# Minibinder design against a Staphylococcus PTS EIIA protein

The target is a PTS EIIA type-2 domain-containing protein from Staphylococcus.

Target sequence: MSHLFSKESVFVSNATSKEEVFAEVSEALIKSGVVKENFLEHVLEREKNYPTAISLANISKAYPNVAIPHTEPEFVNNTKIVPVKLTNSLVFQNMSSPHKDITVDFLFVILNADKASQVHLLSDLVAFFETQDKDALAEFFTLTDTDAIYDYLQANFKF

Starting binder sequence: QQNEEEEDAKKRLIEAFEKAKQGDPYAVAEFAFMLGAFKIMFKGNEEMMEFFKEMEKAFEELMKQ

This is the structural model for those sequences.
Amino acid sequence: MSHLFSKESVFVSNATSKEEVFAEVSEALIKSGVVKENFLEHVLEREKNYPTAISLANISKAYPNVAIPHTEPEFVNNTKIVPVKLTNSLVFQNMSSPHKDITVDFLFVILNADKASQVHLLSDLVAFFETQDKDALAEFFTLTDTDAIYDYLQANFKF
Amino acid sequence: QQNEEEEDAKKRLIEAFEKAKQGDPYAVAEFAFMLGAFKIMFKGNEEMMEFFKEMEKAFEELMKQ
Repeated sequence: MSHLFSKESVFVSNATSKEEVFAEVSEALIKSGVVKENFLEHVLEREKNYPTAISLANISKAYPNVAIPHTEPEFVNNTKIVPVKLTNSLVFQNMSSPHKDITVDFLFVILNADKASQVHLLSDLVAFFETQDKDALAEFFTLTDTDAIYDYLQANFKF
Repeated sequence: QQNEEEEDAKKRLIEAFEKAKQGDPYAVAEFAFMLGAFKIMFKGNEEMMEFFKEMEKAFEELMKQ
């Protein structure tokens, strides 16, 4: 059974732009073999054409905005969810109104090697946001230790 | 401004649904994702939530085929 989270695929990034963090994370994921060499150009293009940033404020005002970048399965080798804590708020485009900017503080990069898994993972992530203990998840979004981020998700992402 | 966001979201969902009807597998995944995310983003907006219920029902019927 594949594992959705791995300690090698959790990041804390000091990037100052969306393009910088995608390049940083993609380089690491290519090195580890979980994505193909052309992953970066495709995830950038997909995010440009189909923005993924959302507000979670209606669940809790303490939650940051997040983005959920993903691309087509042919650019991915292993199915994973890759958490990325951002130490700088980054400008993304709003999923519901793509010409409007929204700043995000956390990314969940979805790596899906199979189309059926992608539908399930995205739905599970949305359910995860809705069903977690609100104080605990708000604290999770503030973590800057990659082992702590991994441990929380490994223990609590079970939908 | 708020009406613009509502119209943009509806447009994106309808476009993805029409592509899914035509057999675009990426549109199926994107529709399901957007529907779930928009239910969060528009929580408390009764008109938008009713629209999402109608789209969800249509999508479920499409997936049974």

All structures and outcomes below are computed predictions, and none has been tested experimentally.

## 1. F38R

In the starting design, the first reference, binder F38 rests against target M95 and S96. Predicted binding by the F38R candidate trails that of the reference, so the edit is dropped. R38 keeps S96 but loses M95, probably because a charged side chain is a poor partner for methionine.

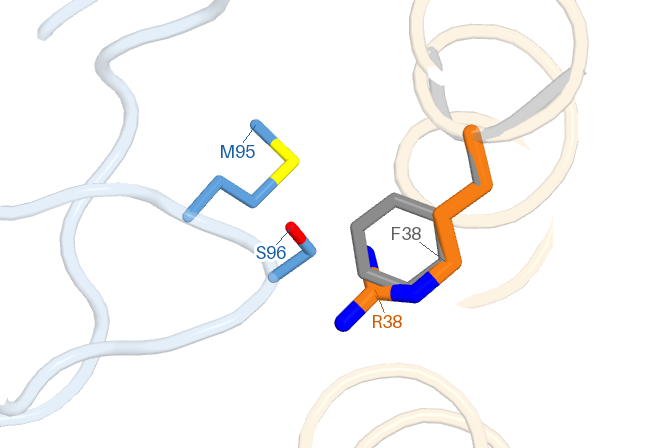
Binder edit F38R beside target M95 and S96, with the old side chain gray, the new one orange and target residues blue. Only one of the repeated predictions is pictured each time, with dashes for its possible hydrogen bonds; only those that persist from model to model count as bonds in the text.

## 2. E4K+E5Q+Y26R+E30K

Binder E4 grazes target H99 and K100, and E5 hydrogen-bonds to S96. Y26 lies against target E72 and P73 and hydrogen-bonds to E74, while E30 pairs with R46 and H70. Against the reference, this candidate likely loses heavily on binding. The model finds no reliable placement for it. Positive charges facing target R46 are a plausible cause, though no edit is isolated.

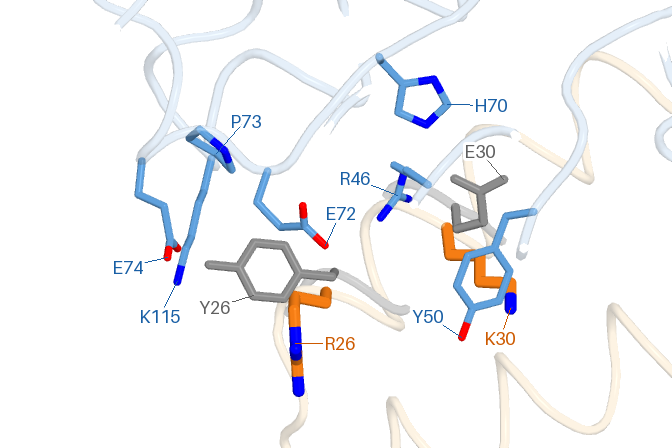
Binder edits Y26R and E30K near target R46, H70, E72, P73 and E74.

## 3. E5K+A9D+P25D+K43Q

Binder E5 contacts target S96 and S97, A9 shares a backbone hydrogen bond with S96, P25 brushes K115, and K43 touches N58. Predicted binding deteriorates after these edits. D9 hydrogen-bonds to target S96, D25 meets K115 and Q43 retains N58, but K5 only skims S97. Lysine may be unfavorable so near target K100, although any of the edits could contribute.

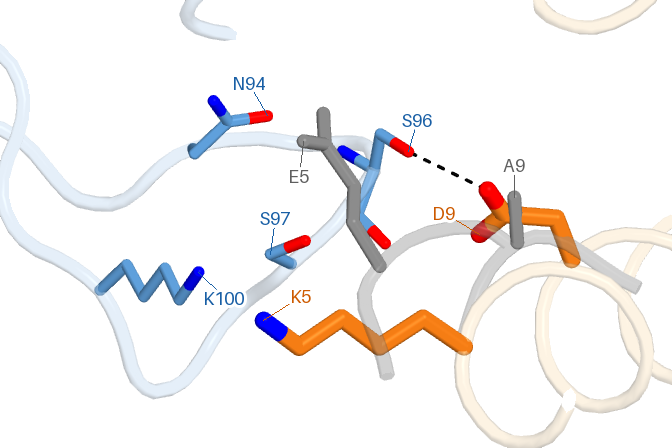
Binder edits E5K and A9D near target S96, S97 and K100.

## 4. A29L+F33P+G36D+I40E

In binder helix 2, A29 lightly touches target V119 and L122, and G36 grazes V126. F33 sits against target I68, H70, M95 and L122, and I40 against L56, I59, V126 and E130. The candidate is predicted to be a much weaker binder than the reference. It has no dependable docked position. Proline may disrupt the helix, and the new acids may repel target E130.

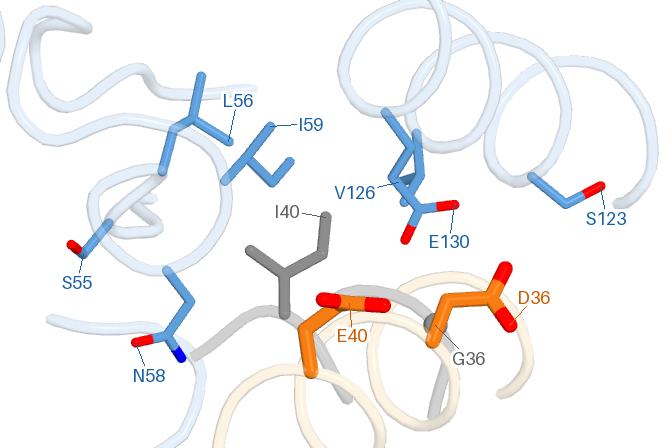
Binder edits I40E and G36D near target L56, I59, V126 and E130.

## 5. E5S+R12F+Y26T+M34D

Binder E5 engages target S96 and S97, while R12 lies against Y50 and P98 and hydrogen-bonds to the P51 and M95 backbone. Y26 covers target E72 and P73, and M34 touches M95. The comparison with the reference comes out far worse for predicted binding. No binding arrangement emerges with confidence. Removing the ring at 26 and putting an acid beside target M95 are both possible causes.

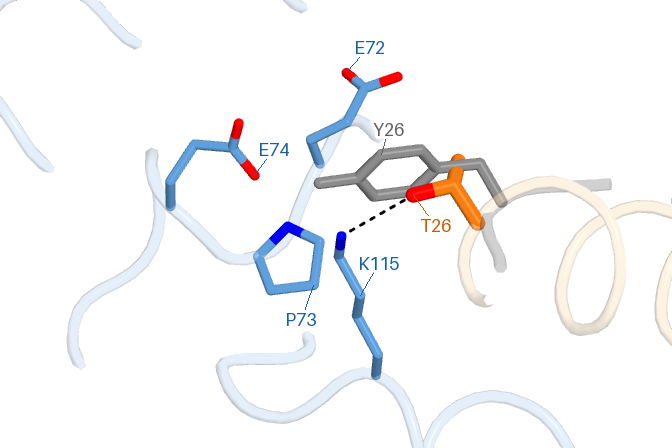
Binder edit Y26T near target E72, P73, E74 and K115.

## 6. F33Q

Binder F33 occupies the patch formed by target I68, H70, M95 and L122. Modelled binding by F33Q falls behind that of the reference. Q33 still reaches I68, M95 and L122 and adds a hydrogen bond to H70. That bond apparently does not repay the cost of placing a polar amide among hydrophobic side chains.

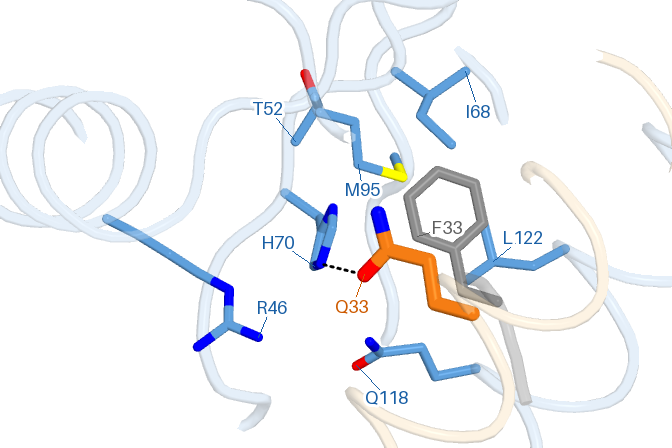
Binder edit F33Q among target I68, H70, M95 and L122.

## 7. G36R

Binder G36, in helix 2, makes only slight contact with target V126. Against the reference, G36R likely wins on binding, and it becomes the new reference. R36 lies along target V126 and A127 and forms a salt bridge with E130. Arginine seems suited here because its aliphatic stem covers nonpolar surface while its tip reaches the acid. Binder Y26 also gains a hydrogen bond to target R46.

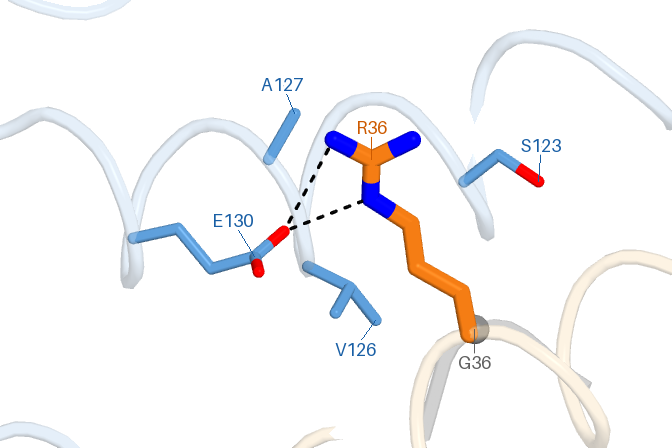
Binder edit G36R beside target V126, A127 and E130.

## 8. A29G

In the new reference, binder A29 rests on target Q118 and V119. Predicted binding remains comparable after A29G, and alanine is kept. G29 only grazes V119, while binder Y26 picks up target K115. The alanine methyl group therefore seems to contribute little.

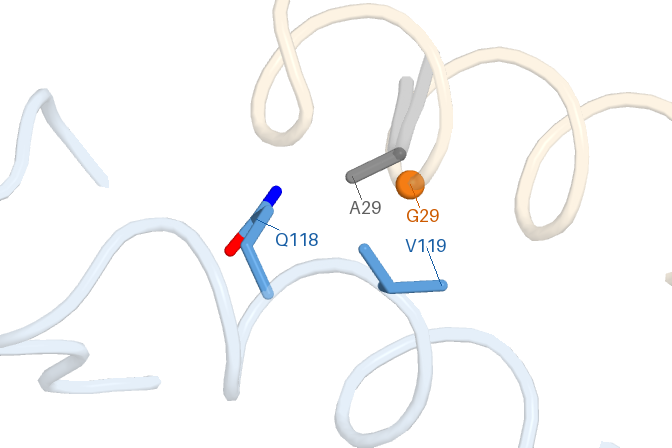
Binder edit A29G opposite target Q118 and V119.

## 9. R12K+Y26D+A29T+R36Y

Binder R12 touches target P98, and Y26 spans R46, T71, E72, P73 and Q118. A29 meets target Q118 and V119, and R36 bridges to E130. This candidate is expected to bind far more weakly than the reference. K12 retains target P98, T29 makes only faint contacts, and Y36 moves to V119, L122 and S123. D26 forms a salt bridge with target R46 but sits near the like charge of E72. Losing both the ring at 26 and the E130 bridge probably outweighs that gain.

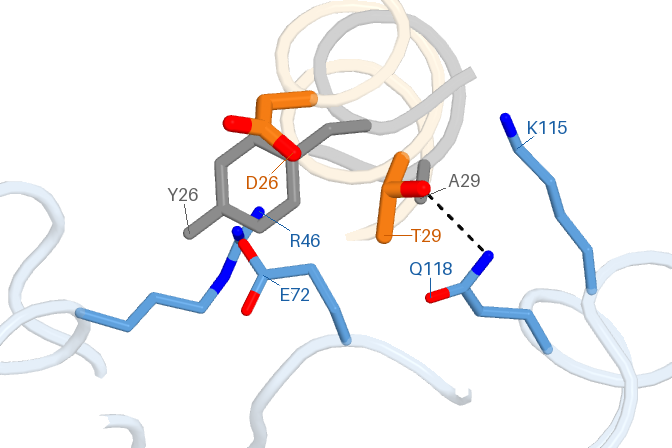
Binder edits Y26D and A29T near target R46, E72, K115 and Q118, with the old binder laid onto the new pose.

## 10. R36Y

Binder R36 covers target V126 and A127 and pairs with E130. Set beside the reference, R36Y alone is much worse in predicted binding. Y36 abandons these partners for target V119, L122 and S123, and binder K19 loses its hydrogen bond to target Y50. The ring probably shifts the binder as well as forfeiting the salt bridge. This edit could account for much of the previous candidate's loss.

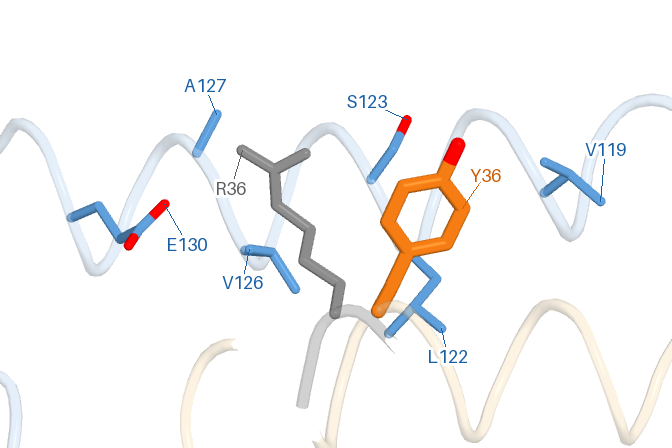
Binder edit R36Y near target V119, L122, S123, V126, A127 and E130.

## 11. K19R

Binder K19, in helix 1, hydrogen-bonds to target Y50. Computed binding by K19R trails that of the reference. R19 holds no lasting contact with the target, although binder R12 now touches Y50. With charge conserved, the length and shape of lysine may be what suit this hydrogen bond.

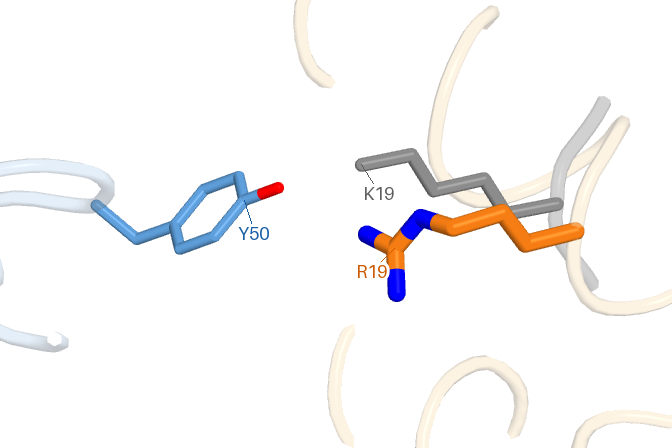
Binder edit K19R near target Y50.

## 12. E5T

Binder E5 hydrogen-bonds to target S96 and lies against S97. Against the reference, E5T likely ties on binding and is not carried forward. T5 keeps target S97 and hydrogen-bonds to K100 instead of S96. One polar contact appears to substitute for another.

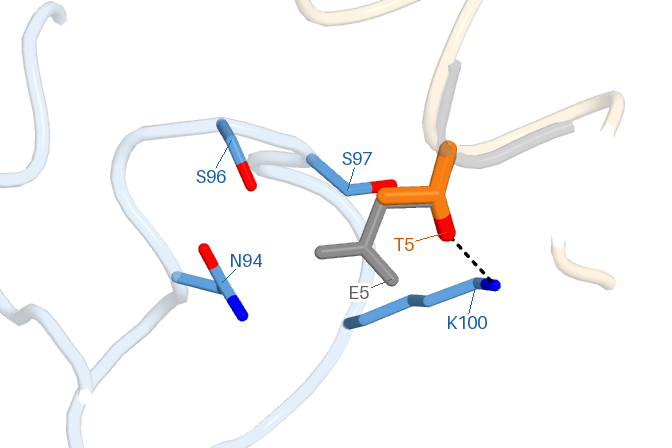
Binder edit E5T near target S96, S97 and K100.

## 13. Y26H+A29Y+F33N+F38Q

Binder Y26 spans target R46, T71 to P73 and Q118, and A29 meets Q118 and V119. F33 contacts target I68, H70, M95, L122 and V126, and F38 covers M95 and S96. Predicted binding deteriorates sharply after these edits. H26 keeps only target E72 and N33 only L122, while Y29 and Q38 make glancing contacts. The combined loss of hydrophobic packing is the likely reason.

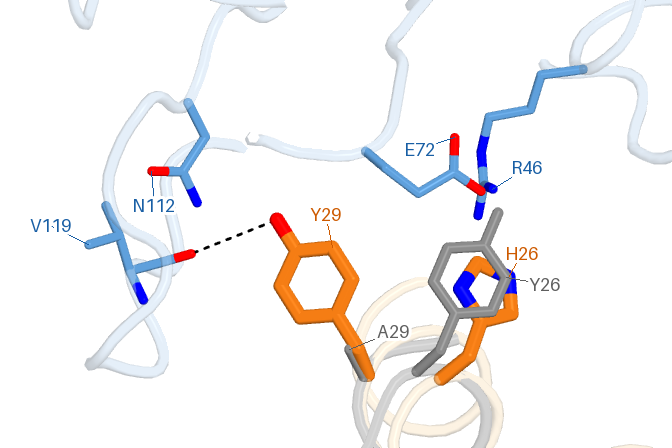
Binder edits Y26H and A29Y near target R46, E72, N112 and V119, with the old binder laid onto the new pose.

## 14. F33M

Binder F33 sits against target I68, H70, M95, L122 and V126. The F33M candidate is predicted to be neither stronger nor weaker as a binder, so the reference stands. M33 retains I68, M95 and L122 but gives up H70 and V126. Together with F33Q, this suggests that the site needs hydrophobic bulk but not necessarily a ring.

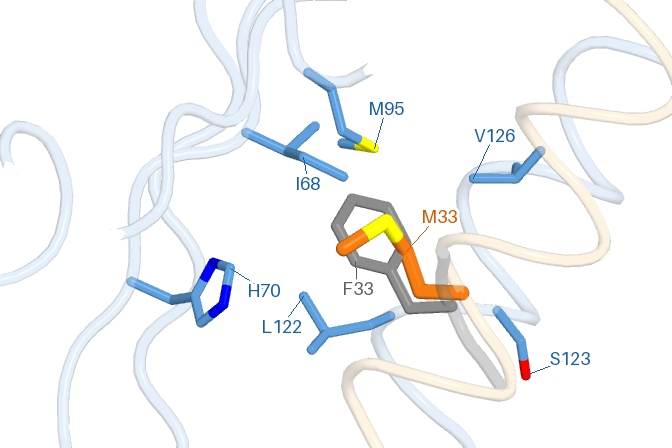
Binder edit F33M among target I68, H70, M95, L122 and V126.

## 15. R12A+Y26N+E30D+F42Y

Binder R12 touches target P98, Y26 spreads over R46, T71 to P73 and Q118, E30 engages R46 and H70, and F42 meets S96. Relative to the reference, the predicted result for binding is far worse. A12 has no stable partner, and N26 only brushes target E72 and P73. D30 keeps the bridge to target R46 but loses H70, while Y42 adds a hydrogen bond to S96. The shorter side chains probably leave too much surface uncovered.

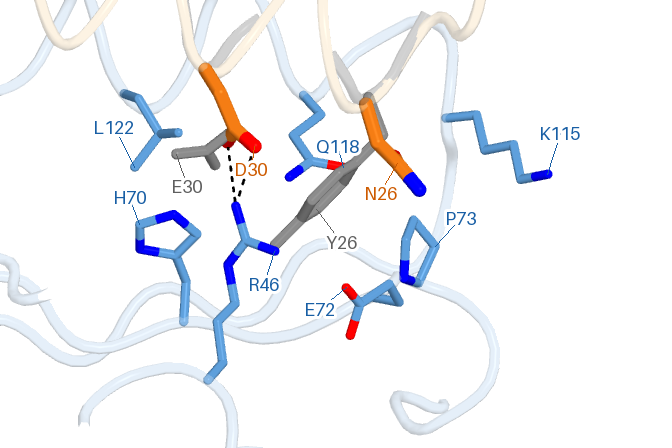
Binder edits Y26N and E30D near target R46, H70, E72 and P73.

## 16. R12V+Y26F+F33M+K43L

Binder R12 touches target P98, and Y26 hydrogen-bonds to R46 while covering T71 to P73 and Q118. F33 occupies the patch around target I68, M95 and L122, and K43 meets N58. Predicted binding by this candidate surpasses that of the reference, and all four edits are kept. V12 retains target P98 and L43 retains N58. F26 loses the hydrogen bond but keeps the ring's packing and adds target H70, while M33 gains a backbone hydrogen bond to S123. More nonpolar contact may explain the gain. F33M alone was neutral, and the other edits are not isolated.

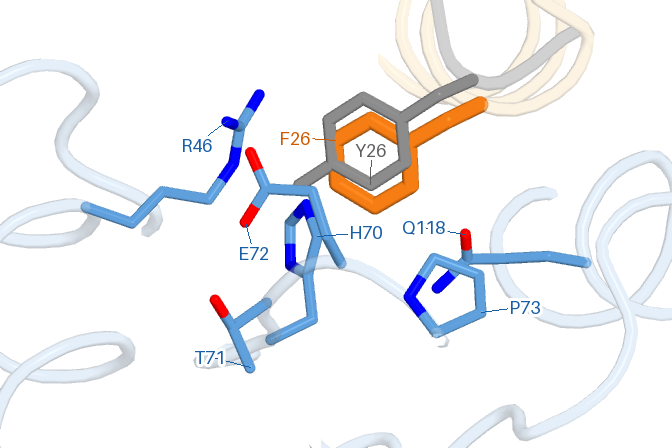
Binder edit Y26F among target R46, H70, T71, E72, P73 and Q118.

## Final design and target preferences

The best design carries R12V+Y26F+F33M+G36R+K43L. Its interface is modelled with confidence, and its predicted binding is far better than that of the starting design.

Final binder sequence: QQNEEEEDAKKVLIEAFEKAKQGDPFAVAEFAMMLRAFKIMFLGNEEMMEFFKEMEKAFEELMKQ

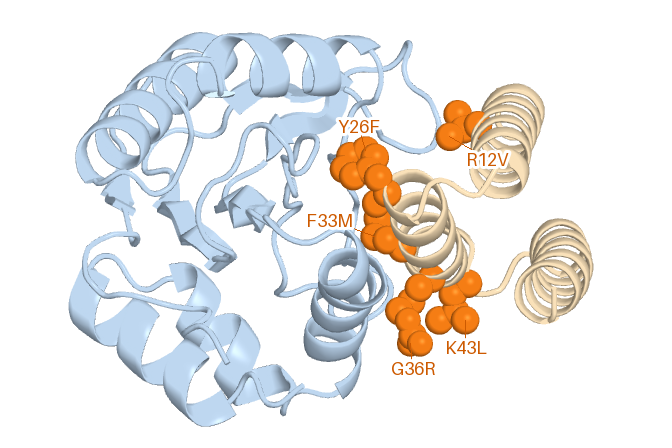
The final complex, with the target pale blue, the binder pale orange and side chains that differ from the start as orange spheres.

The predictions favor an interface carried mainly by binder helix 2. Position 33 needs a hydrophobic side chain, phenylalanine or methionine, against target I68, M95 and L122. Position 36 does best with arginine reaching target E130, and position 38 prefers phenylalanine to arginine beside target M95. Tyrosine or phenylalanine at 26 and glutamate at 30 suit the surface around target R46 and H70, although that evidence comes only from combined edits.

On helix 1, the predictions favor lysine over arginine at 19, facing target Y50. Position 5 accepts glutamate or threonine near target K100, and position 29 in helix 2 accepts alanine or glycine.

The predictions argue against tyrosine at 36, glutamine at 33 and arginine at 38. Less certainly, they disfavor smaller or charged replacements at 26, lysine at 30, proline within helix 2, and acids facing target E130.